The target was a transposase IS200-like domain-containing protein from Mucilaginibacter.

Target sequence: MPHSYSSIWIHAIWSTKNREAILTQPLRNEVYKVINEIAVDHEIYLDCINGVEDHVHLLIRLRTDQCVSDVVKIIKGNSWEHFKKDVEKYVSWQDGFAAFSVSADNLKRVRSYIYNQEKHHKNKSFAEELKEIKAGIKSFM

Starting binder sequence: MKFTKEEVELALKKLEKFGPFGGRNLIYLFAREKMGDDEEAVEALLERVEDMDAEELEAFVRSLEEQ

Predicted complex (target, then binder):
């Protein structure tokens, strides 16, 4: 049994290097599968991942002994290592990331937002999305 | 729709380590790949599995394995 209980959820977002639109299919799904494997292997609770050609969104539950920057570094570093050996599947990430806390009441809304990334970006760029999230102007309804 | 043995193994491993919440994302991911752009069918699948407990999810995932 665990000695501590926590509900620490983060919505993490980061882009490809230079925001290049390299995450086309089928590479995009391969990247998500590899990131899920990395998360399992490193005891990282990855609830969901989705995105479009130039960025990813993750919903992560942190243990009390994990820090968000270490978790993101593990995922970015190991996924880069996985794909760097394949000339046709080169995946490189931008430095840095955005991370936002998610209350328990908002988990379903954030999860739905992440699952619907392709729909959200039919009319909105990543830059516009990030600007709205940073300003606290976002809809998860 | 059918999952590969490798996909089933990953989903079961994640389910074992993290419980039902962890497993649902992989079901979504693999289902989206198999069902293409049929967003309505994928959303219906997510609703179907949302309330399954770990035993139900394990049985469901195993039922999808290619033979």
């Amino acid at each position: 049994m665990p000695h501590s209980y926590s509900s620490i959820w983060i919505h993490a977002i980061w882009s490809t290097k230079n925001r290049e639109a390299i995450l086309t299919q089928p590479l995009r799904n391969e990247v998500y599968k590899v990131i899920n494997e990395i998360a399992v292997d490193h005891e990282i609770y990855l609830d969901c991942i989705n995105g479009v050609e130039d960025h990813v969104h993750l919903l992560i539950r942190l243990r009390t002994d994990q820090c968000v920057s270490d978790v993101v570094k593990i995922i970015k570093g190991n996924s880069w290592e996985h794909f760097k050996k394949d000339v046709e599947k080169y995946v490189s990430w931008q430095d840095g990331f955005a991370a936002f806390s998610v209350s328990a009441d908002n988990l379903k809304r954030v999860r739905s937002y992440i699952y619907n990334q392709e729909k959200h970006h039919k009319n909105k760029s990543f830059a516009e999305e990030l600007k709205e999230i940073k300003a606290g102007i976002k809809s998860f309804m | 729709m059918k999952f590969t043995k490798e996909e089933v193994e990953l989903a079961l491993k994640k389910l074992e380590k993290f419980g039902p919440f962890g497993g649902r994302n992989l079901i979504y991911l693999f289902a989206r790949e198999k069902m293409g752009d049929d967003e309505e069918a994928v959303e219906a699948l997510l609703e179907r599995v949302e309330d399954m407990d770990a035993e139900e999810l394990e049985a469901f995932v195993r039922s999808l394995e290619e033979q």

All structures were predicted, and binding outcomes were computed from their interfaces rather than measured.

## Mutant 1: L29K/R32Q

The starting binder served as the first parent, and L29K/R32Q altered its helix 2. L29 had rested against target Y32 and K33, while R32 had hydrogen-bonded to target N50. Predicted affinity fell sharply, and no reliable complex emerged. A lysine beside target K33 may have been repelled, but the effects of the two mutations could not be separated.

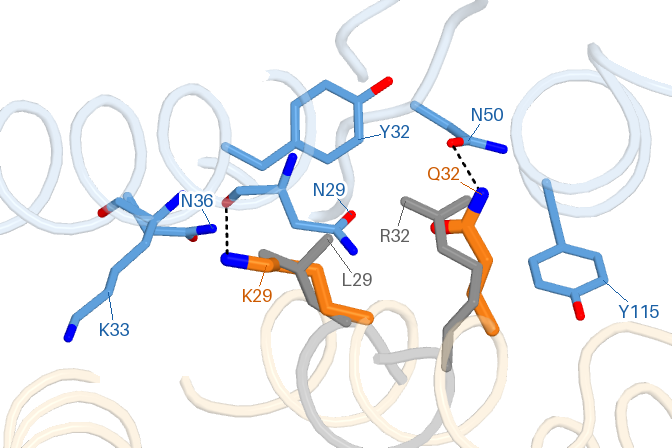
L29K/R32Q near target Y32, K33 and N50, with old side chains in gray, new ones in orange and target residues in blue. These views use one predicted model apiece and draw its polar contacts as dashes; the description keeps to bonds found in a majority of the models.

## Mutant 2: F18V

F18V replaced a helix 1 phenylalanine that lay against target V40, E43, I44 and Y45. The calculation strongly disfavored it and could not place the binder with confidence. A short, branched valine probably could not cover the patch spanned by the aromatic ring.

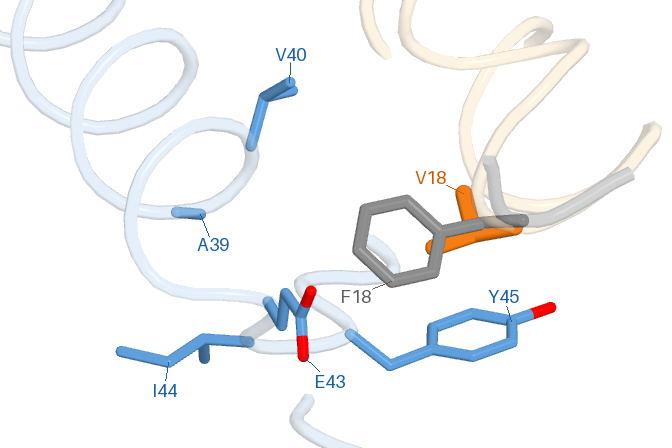
F18V with target V40, E43, I44 and Y45.

## Mutant 3: K13V/F21M

K13V/F21M changed K13 in helix 1, which contacted target V40 and formed a salt bridge with target D41, and F21 in helix 2, which grazed target Y45. Predicted binding was weaker. V13 hardly reached target V40, M21 settled against target Y45, and binder F18 lost its contact with target V40. Either mutation could have caused the loss.

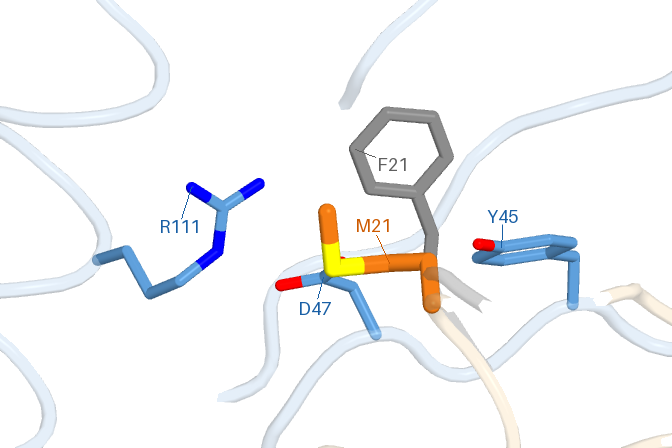
F21M beside target Y45, D47 and R111.

## Mutant 4: F18D/E33Q

F18D/E33Q replaced both the helix 1 ring covering target V40 and E43 to Y45 and the helix 2 glutamate paired with target K33. A large predicted loss followed, with no dependable binding geometry. Aspartate plausibly suited a partly nonpolar patch beside target E43 poorly, although neutralizing binder E33 may also have contributed.

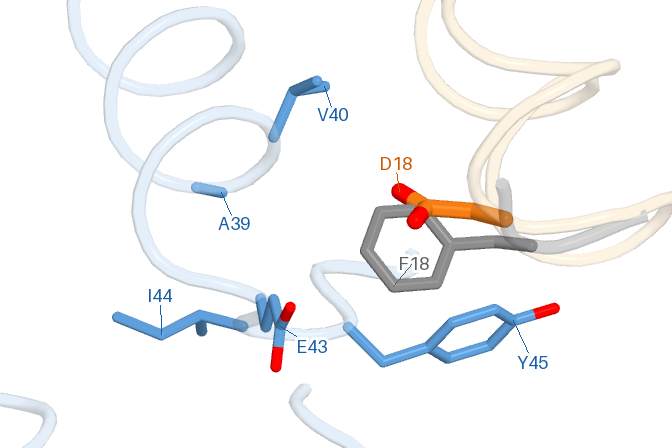
F18D with target V40, E43, I44 and Y45.

## Mutant 5: K13W/N25Y

K13W/N25Y introduced two aromatic residues. K13 in helix 1 had engaged target V40 and D41, and N25 in helix 2 had lain against D47 and C48 of a target strand. The pair was predicted to impair binding severely, and the binder's position became uncertain. One or both rings may have been too bulky for the available space.

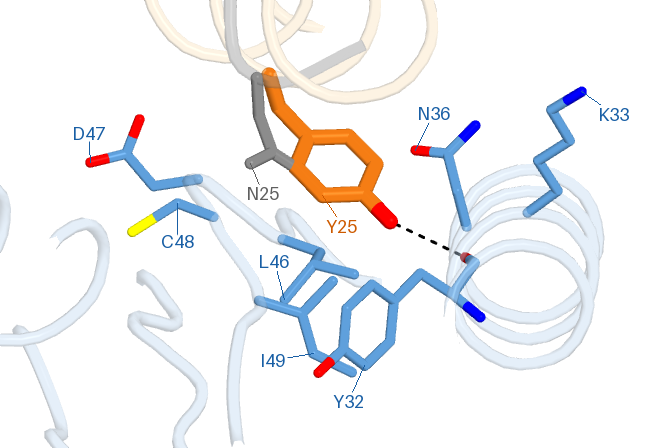
N25Y near target L46, D47, C48 and I49.

## Mutant 6: F18A/L46Y

In F18A/L46Y, alanine replaced the helix 1 ring over target V40 and E43 to Y45, and tyrosine replaced a helix 3 leucine that only brushed target Y115. Predicted affinity fell, and the complex could not be modelled reliably. Lost ring packing was a plausible cause, though not isolated. Why the decline was smaller than with F18V was unclear.

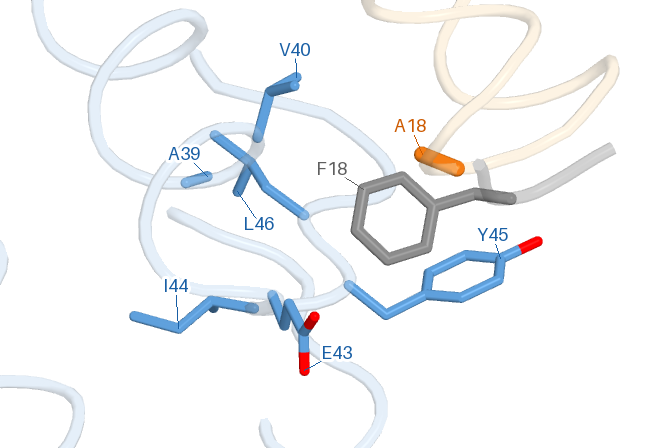
F18A with target V40, E43, I44 and Y45.

## Mutant 7: L29Q

L29Q placed a neutral amide in helix 2, where leucine had touched target Y32 and K33. Predicted affinity rose, and this mutant became the parent. Q29 lay against target I49 and hydrogen-bonded to its backbone. Binder L10, N25 and R32 gained contacts with target N36, D47 and Y115, respectively, while hydrogen bonds to target N36 and N50 disappeared. Glutamine probably helped by satisfying a backbone group of the target strand, which a leucine side chain cannot do.

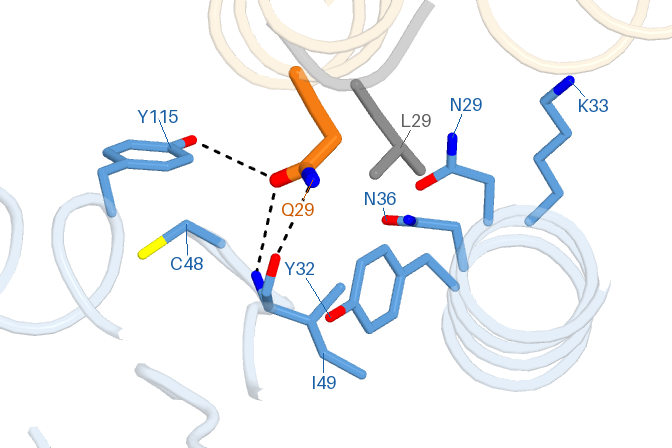
L29Q among target Y32, K33, C48 and I49.

## Mutant 8: E7K/L10V

E7K/L10V altered helix 1 of the L29Q parent, where E7 formed a salt bridge with target K33 and L10 contacted target N36, E37 and V40. Predicted binding was much weaker, and no trustworthy arrangement of the two chains was found. Repulsion from target K33, the shorter reach of valine, or both could have been responsible.

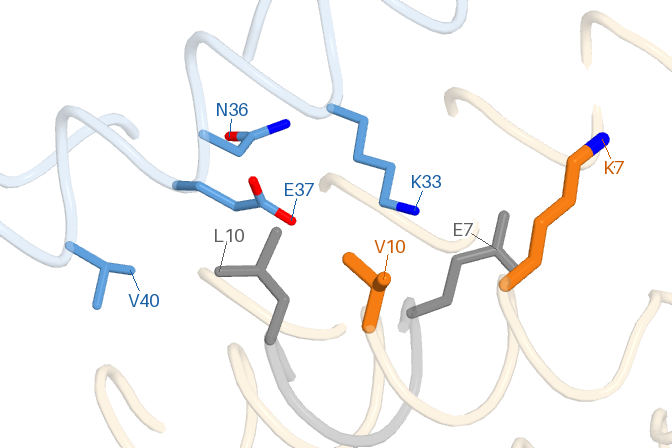
E7K/L10V facing target K33, N36, E37 and V40.

## Mutant 9: F30E

F30E substituted an acid for the helix 2 ring that leaned on target K33. It was disfavored by the calculation. E30 scarcely reached that lysine and formed no salt bridge, while binder K13 shifted from target V40 and D41 to E37. Packing against the lysine's hydrocarbon stem appeared more useful here than offering an opposite charge.

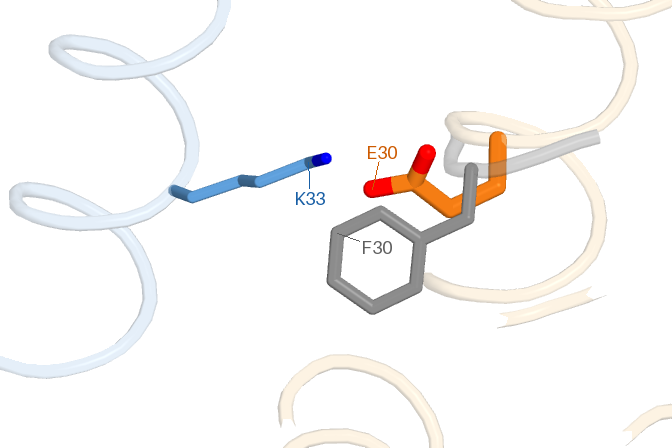
F30E beside target K33.

## Mutant 10: F21E

F21E exchanged another helix 2 phenylalanine, which in this parent rested on target Y45, for glutamate. The result was a large predicted gain, making L29Q/F21E the parent. The contacts did not explain it: E21 sat near the like charge of target D47, and binder N25 lost its hydrogen bond to that residue.

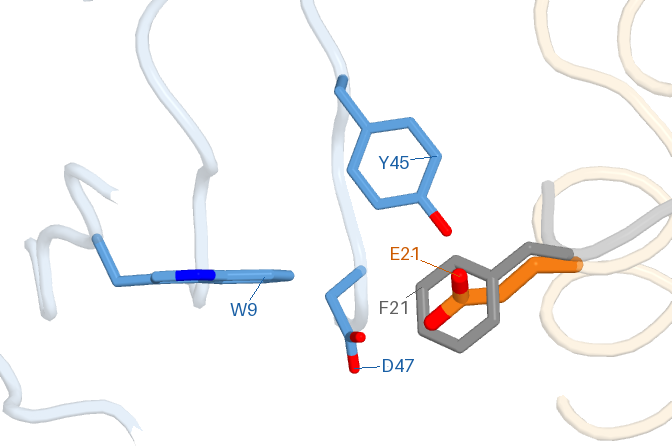
F21E near target W9, Y45 and D47.

## Mutant 11: G22T

G22T added a side chain in helix 2, where glycine had made only marginal contact with target Y45. The mutation was predicted to impair binding. T22 pressed against target Y45, and although some polar contacts formed elsewhere, binder K13, N25 and Q29 lost their respective links to target D41, Y45 and the I49 backbone. The added bulk may have nudged the binder out of position.

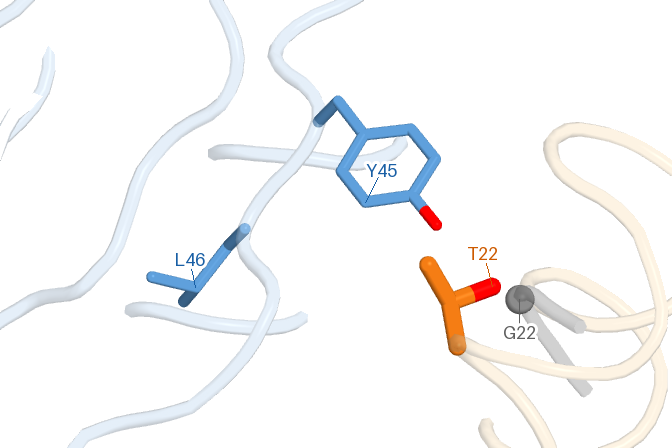
G22T next to target Y45 and L46.

## Mutant 12: L26D

L26D put aspartate in place of the helix 2 leucine that contacted target N36. Predicted affinity dropped steeply, leaving no convincing model of the complex. The likely cost was losing nonpolar packing while partly burying a charge against a neutral partner.

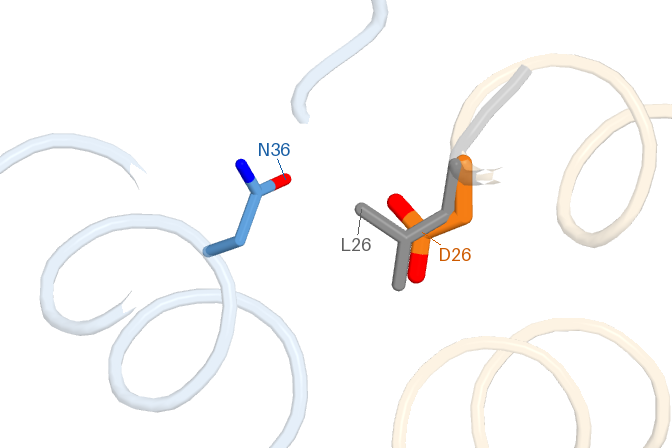
L26D opposite target N36.

## Mutant 13: F18L

F18L exchanged the helix 1 ring on target V40, E43, I44 and Y45 for an aliphatic side chain. Predicted binding was far weaker, and the binder had no well-defined placement. Together with F18V, this suggested that hydrophobicity alone was insufficient and that the patch needed the size or flat face of phenylalanine.

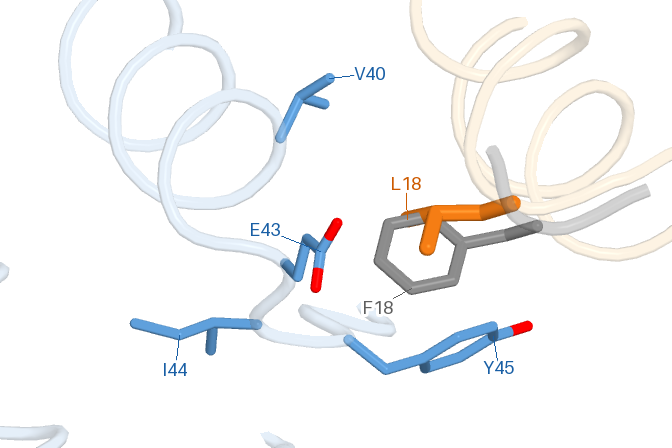
F18L with target V40, E43, I44 and Y45.

## Mutant 14: E7Q

E7Q neutralized the helix 1 glutamate that touched target K33 and paired with its charge. Predicted affinity was essentially unchanged, and the parent was retained. Q7 made no persistent contact with the target. The salt bridge thus seemed dispensable, perhaps because solvent-exposed ion pairs often contribute little.

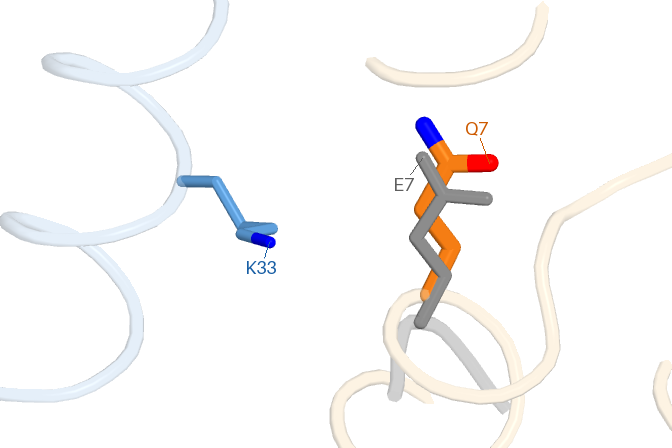
E7Q beside target K33.

## Mutant 15: L10F

L10F enlarged a helix 1 residue that lay against target N36 and E37. The calculation heavily disfavored it. F10 kept both contacts and reached target V40, and binder E21 gained a salt bridge with target R61. However, binder E7 parted from target K33, and binder K17 lost its hydrogen bond to the target V40 backbone. The ring may have displaced helix 1, though the contacts did not account for so large a loss.

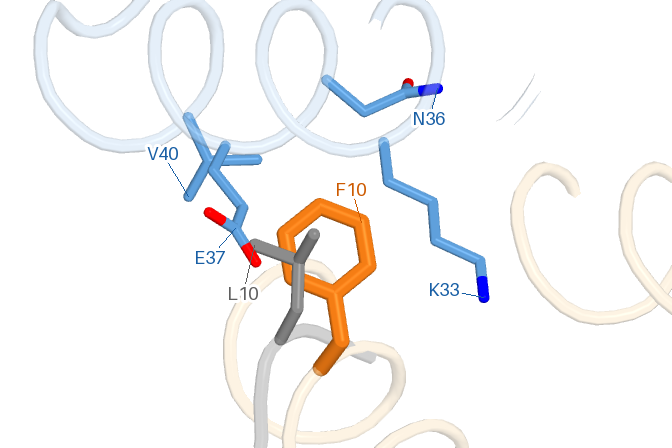
L10F facing target K33, N36, E37 and V40.

## Mutant 16: K14W

K14W replaced a helix 1 lysine that contacted target V40 and hydrogen-bonded to the target L46 backbone. Predicted binding stayed about the same, and the mutation was not carried forward. W14 spread over target V40, Y45 and L46 and bonded to the backbone of target N36, while hydrogen bonds elsewhere were reshuffled. Gains and losses apparently balanced, with tryptophan, like lysine, supplying both packing and a hydrogen-bond donor.

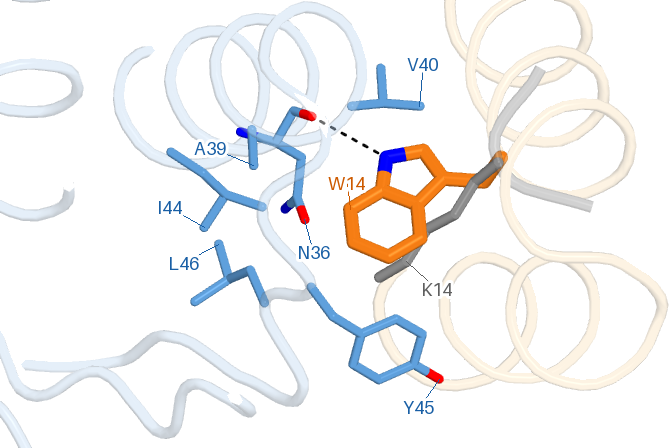
K14W among target N36, V40, Y45 and L46.

## Mutant 17: K13V

K13V, this time alone, replaced the helix 1 lysine that touched target V40 and paired with target D41. Predicted affinity held roughly level. V13 kept the contact with target V40, and a new salt bridge from binder K17 to target E43 may have offset the lost one. This pointed to F21M as the likelier liability in K13V/F21M, although the parents differed.

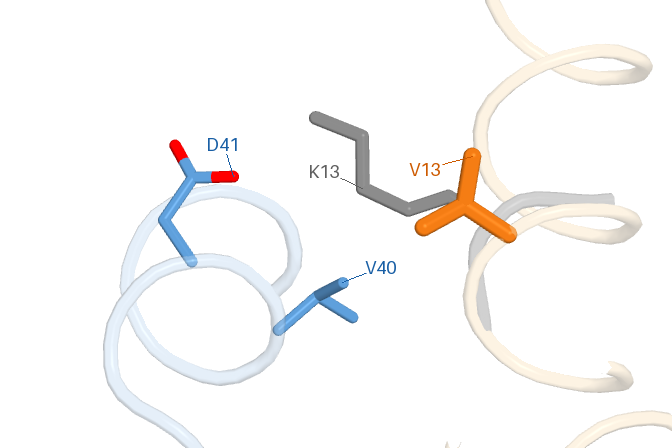
K13V with target V40 and D41.

## Mutant 18: K13R/V42L

K13R/V42L changed the same helix 1 lysine, beside target V40 and D41, along with a helix 3 valine that had no lasting target contact. The pair was predicted to improve binding and was added to the parent. R13 formed salt bridges with both target E37 and D41 while still touching V40, and binder K17 paired with target E43. Binder K34 approached the like charge of target K33. Arginine's ability to span two acids offered a plausible explanation, but an indirect effect of L42, which stayed off the interface, was not excluded.

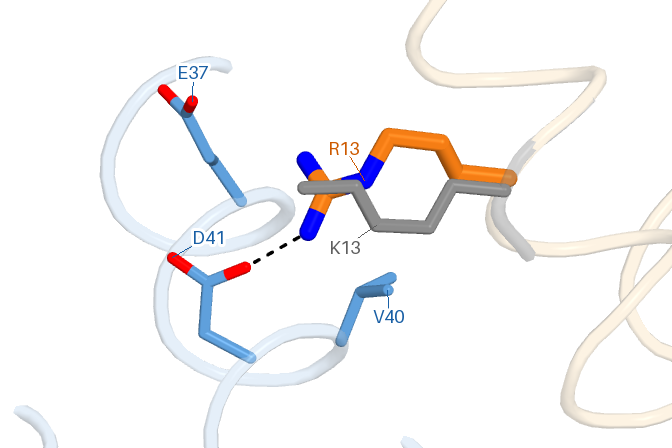
K13R with target E37, V40 and D41.

## Mutant 19: K14I

K14I placed isoleucine in helix 1, where lysine had rested on target V40 and bonded to the target L46 backbone. Predicted affinity fell. I14 retained only the packing, binder R13 lost target E37 and V40, and binder K17 lost its backbone hydrogen bond to target V40. Since tryptophan had been tolerated, the position seemed to prefer a long side chain able to donate a hydrogen bond.

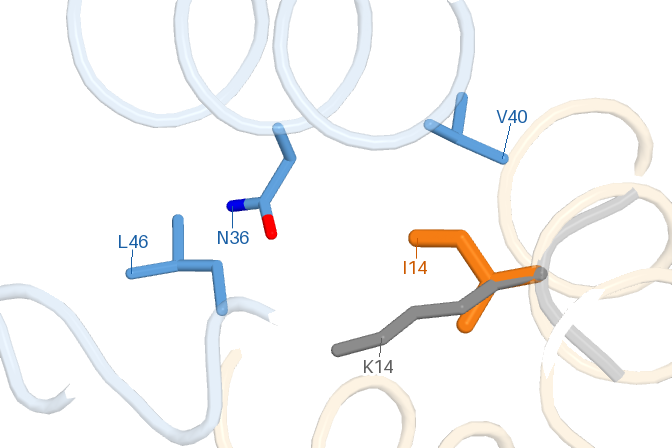
K14I near target N36, V40 and L46.

## Final design and target preferences

The best design carried K13R/F21E/L29Q/V42L. Its interface was modelled with confidence, and its predicted binding was far stronger than that of the starting binder.

Final binder sequence: MKFTKEEVELALRKLEKFGPEGGRNLIYQFAREKMGDDEEALEALLERVEDMDAEELEAFVRSLEEQ

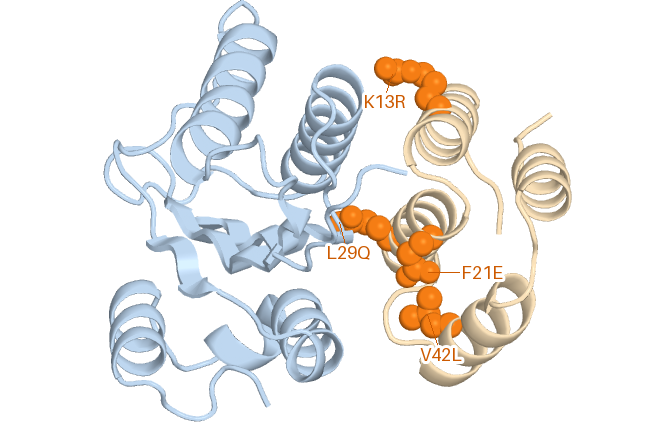
The final complex, with the target in pale blue, the binder in pale orange and side chains that differ from the start as orange spheres.

On binder helix 1, the predictions most clearly favored phenylalanine at 18, covering target V40, E43, I44 and Y45; every mutant that replaced it fared worse. They also favored leucine at 10 against target N36, E37 and V40, and a long hydrogen-bond donor at 14 to reach the target backbone. Arginine at 13, spanning target E37 and D41, was favored in combination with leucine at 42.

On helix 2, the calculations preferred glutamine at 29 for the target I49 backbone, leucine at 26 against target N36, phenylalanine at 30 against target K33, and glycine at 22 beside target Y45. Glutamate was strongly preferred to phenylalanine at 21, for reasons the contacts left open.

The predictions argued against smaller side chains at binder position 18, added bulk at 10 or 22, and acids at 26 or 30. Lysine at 7 or 29, tryptophan at 13 and tyrosine at 25 were tested only within disfavored pairs, so their individual effects remained uncertain. The single salt bridges from binder E7 and K13 could each be given up at little predicted cost, whereas closely fitted packing was much harder to replace.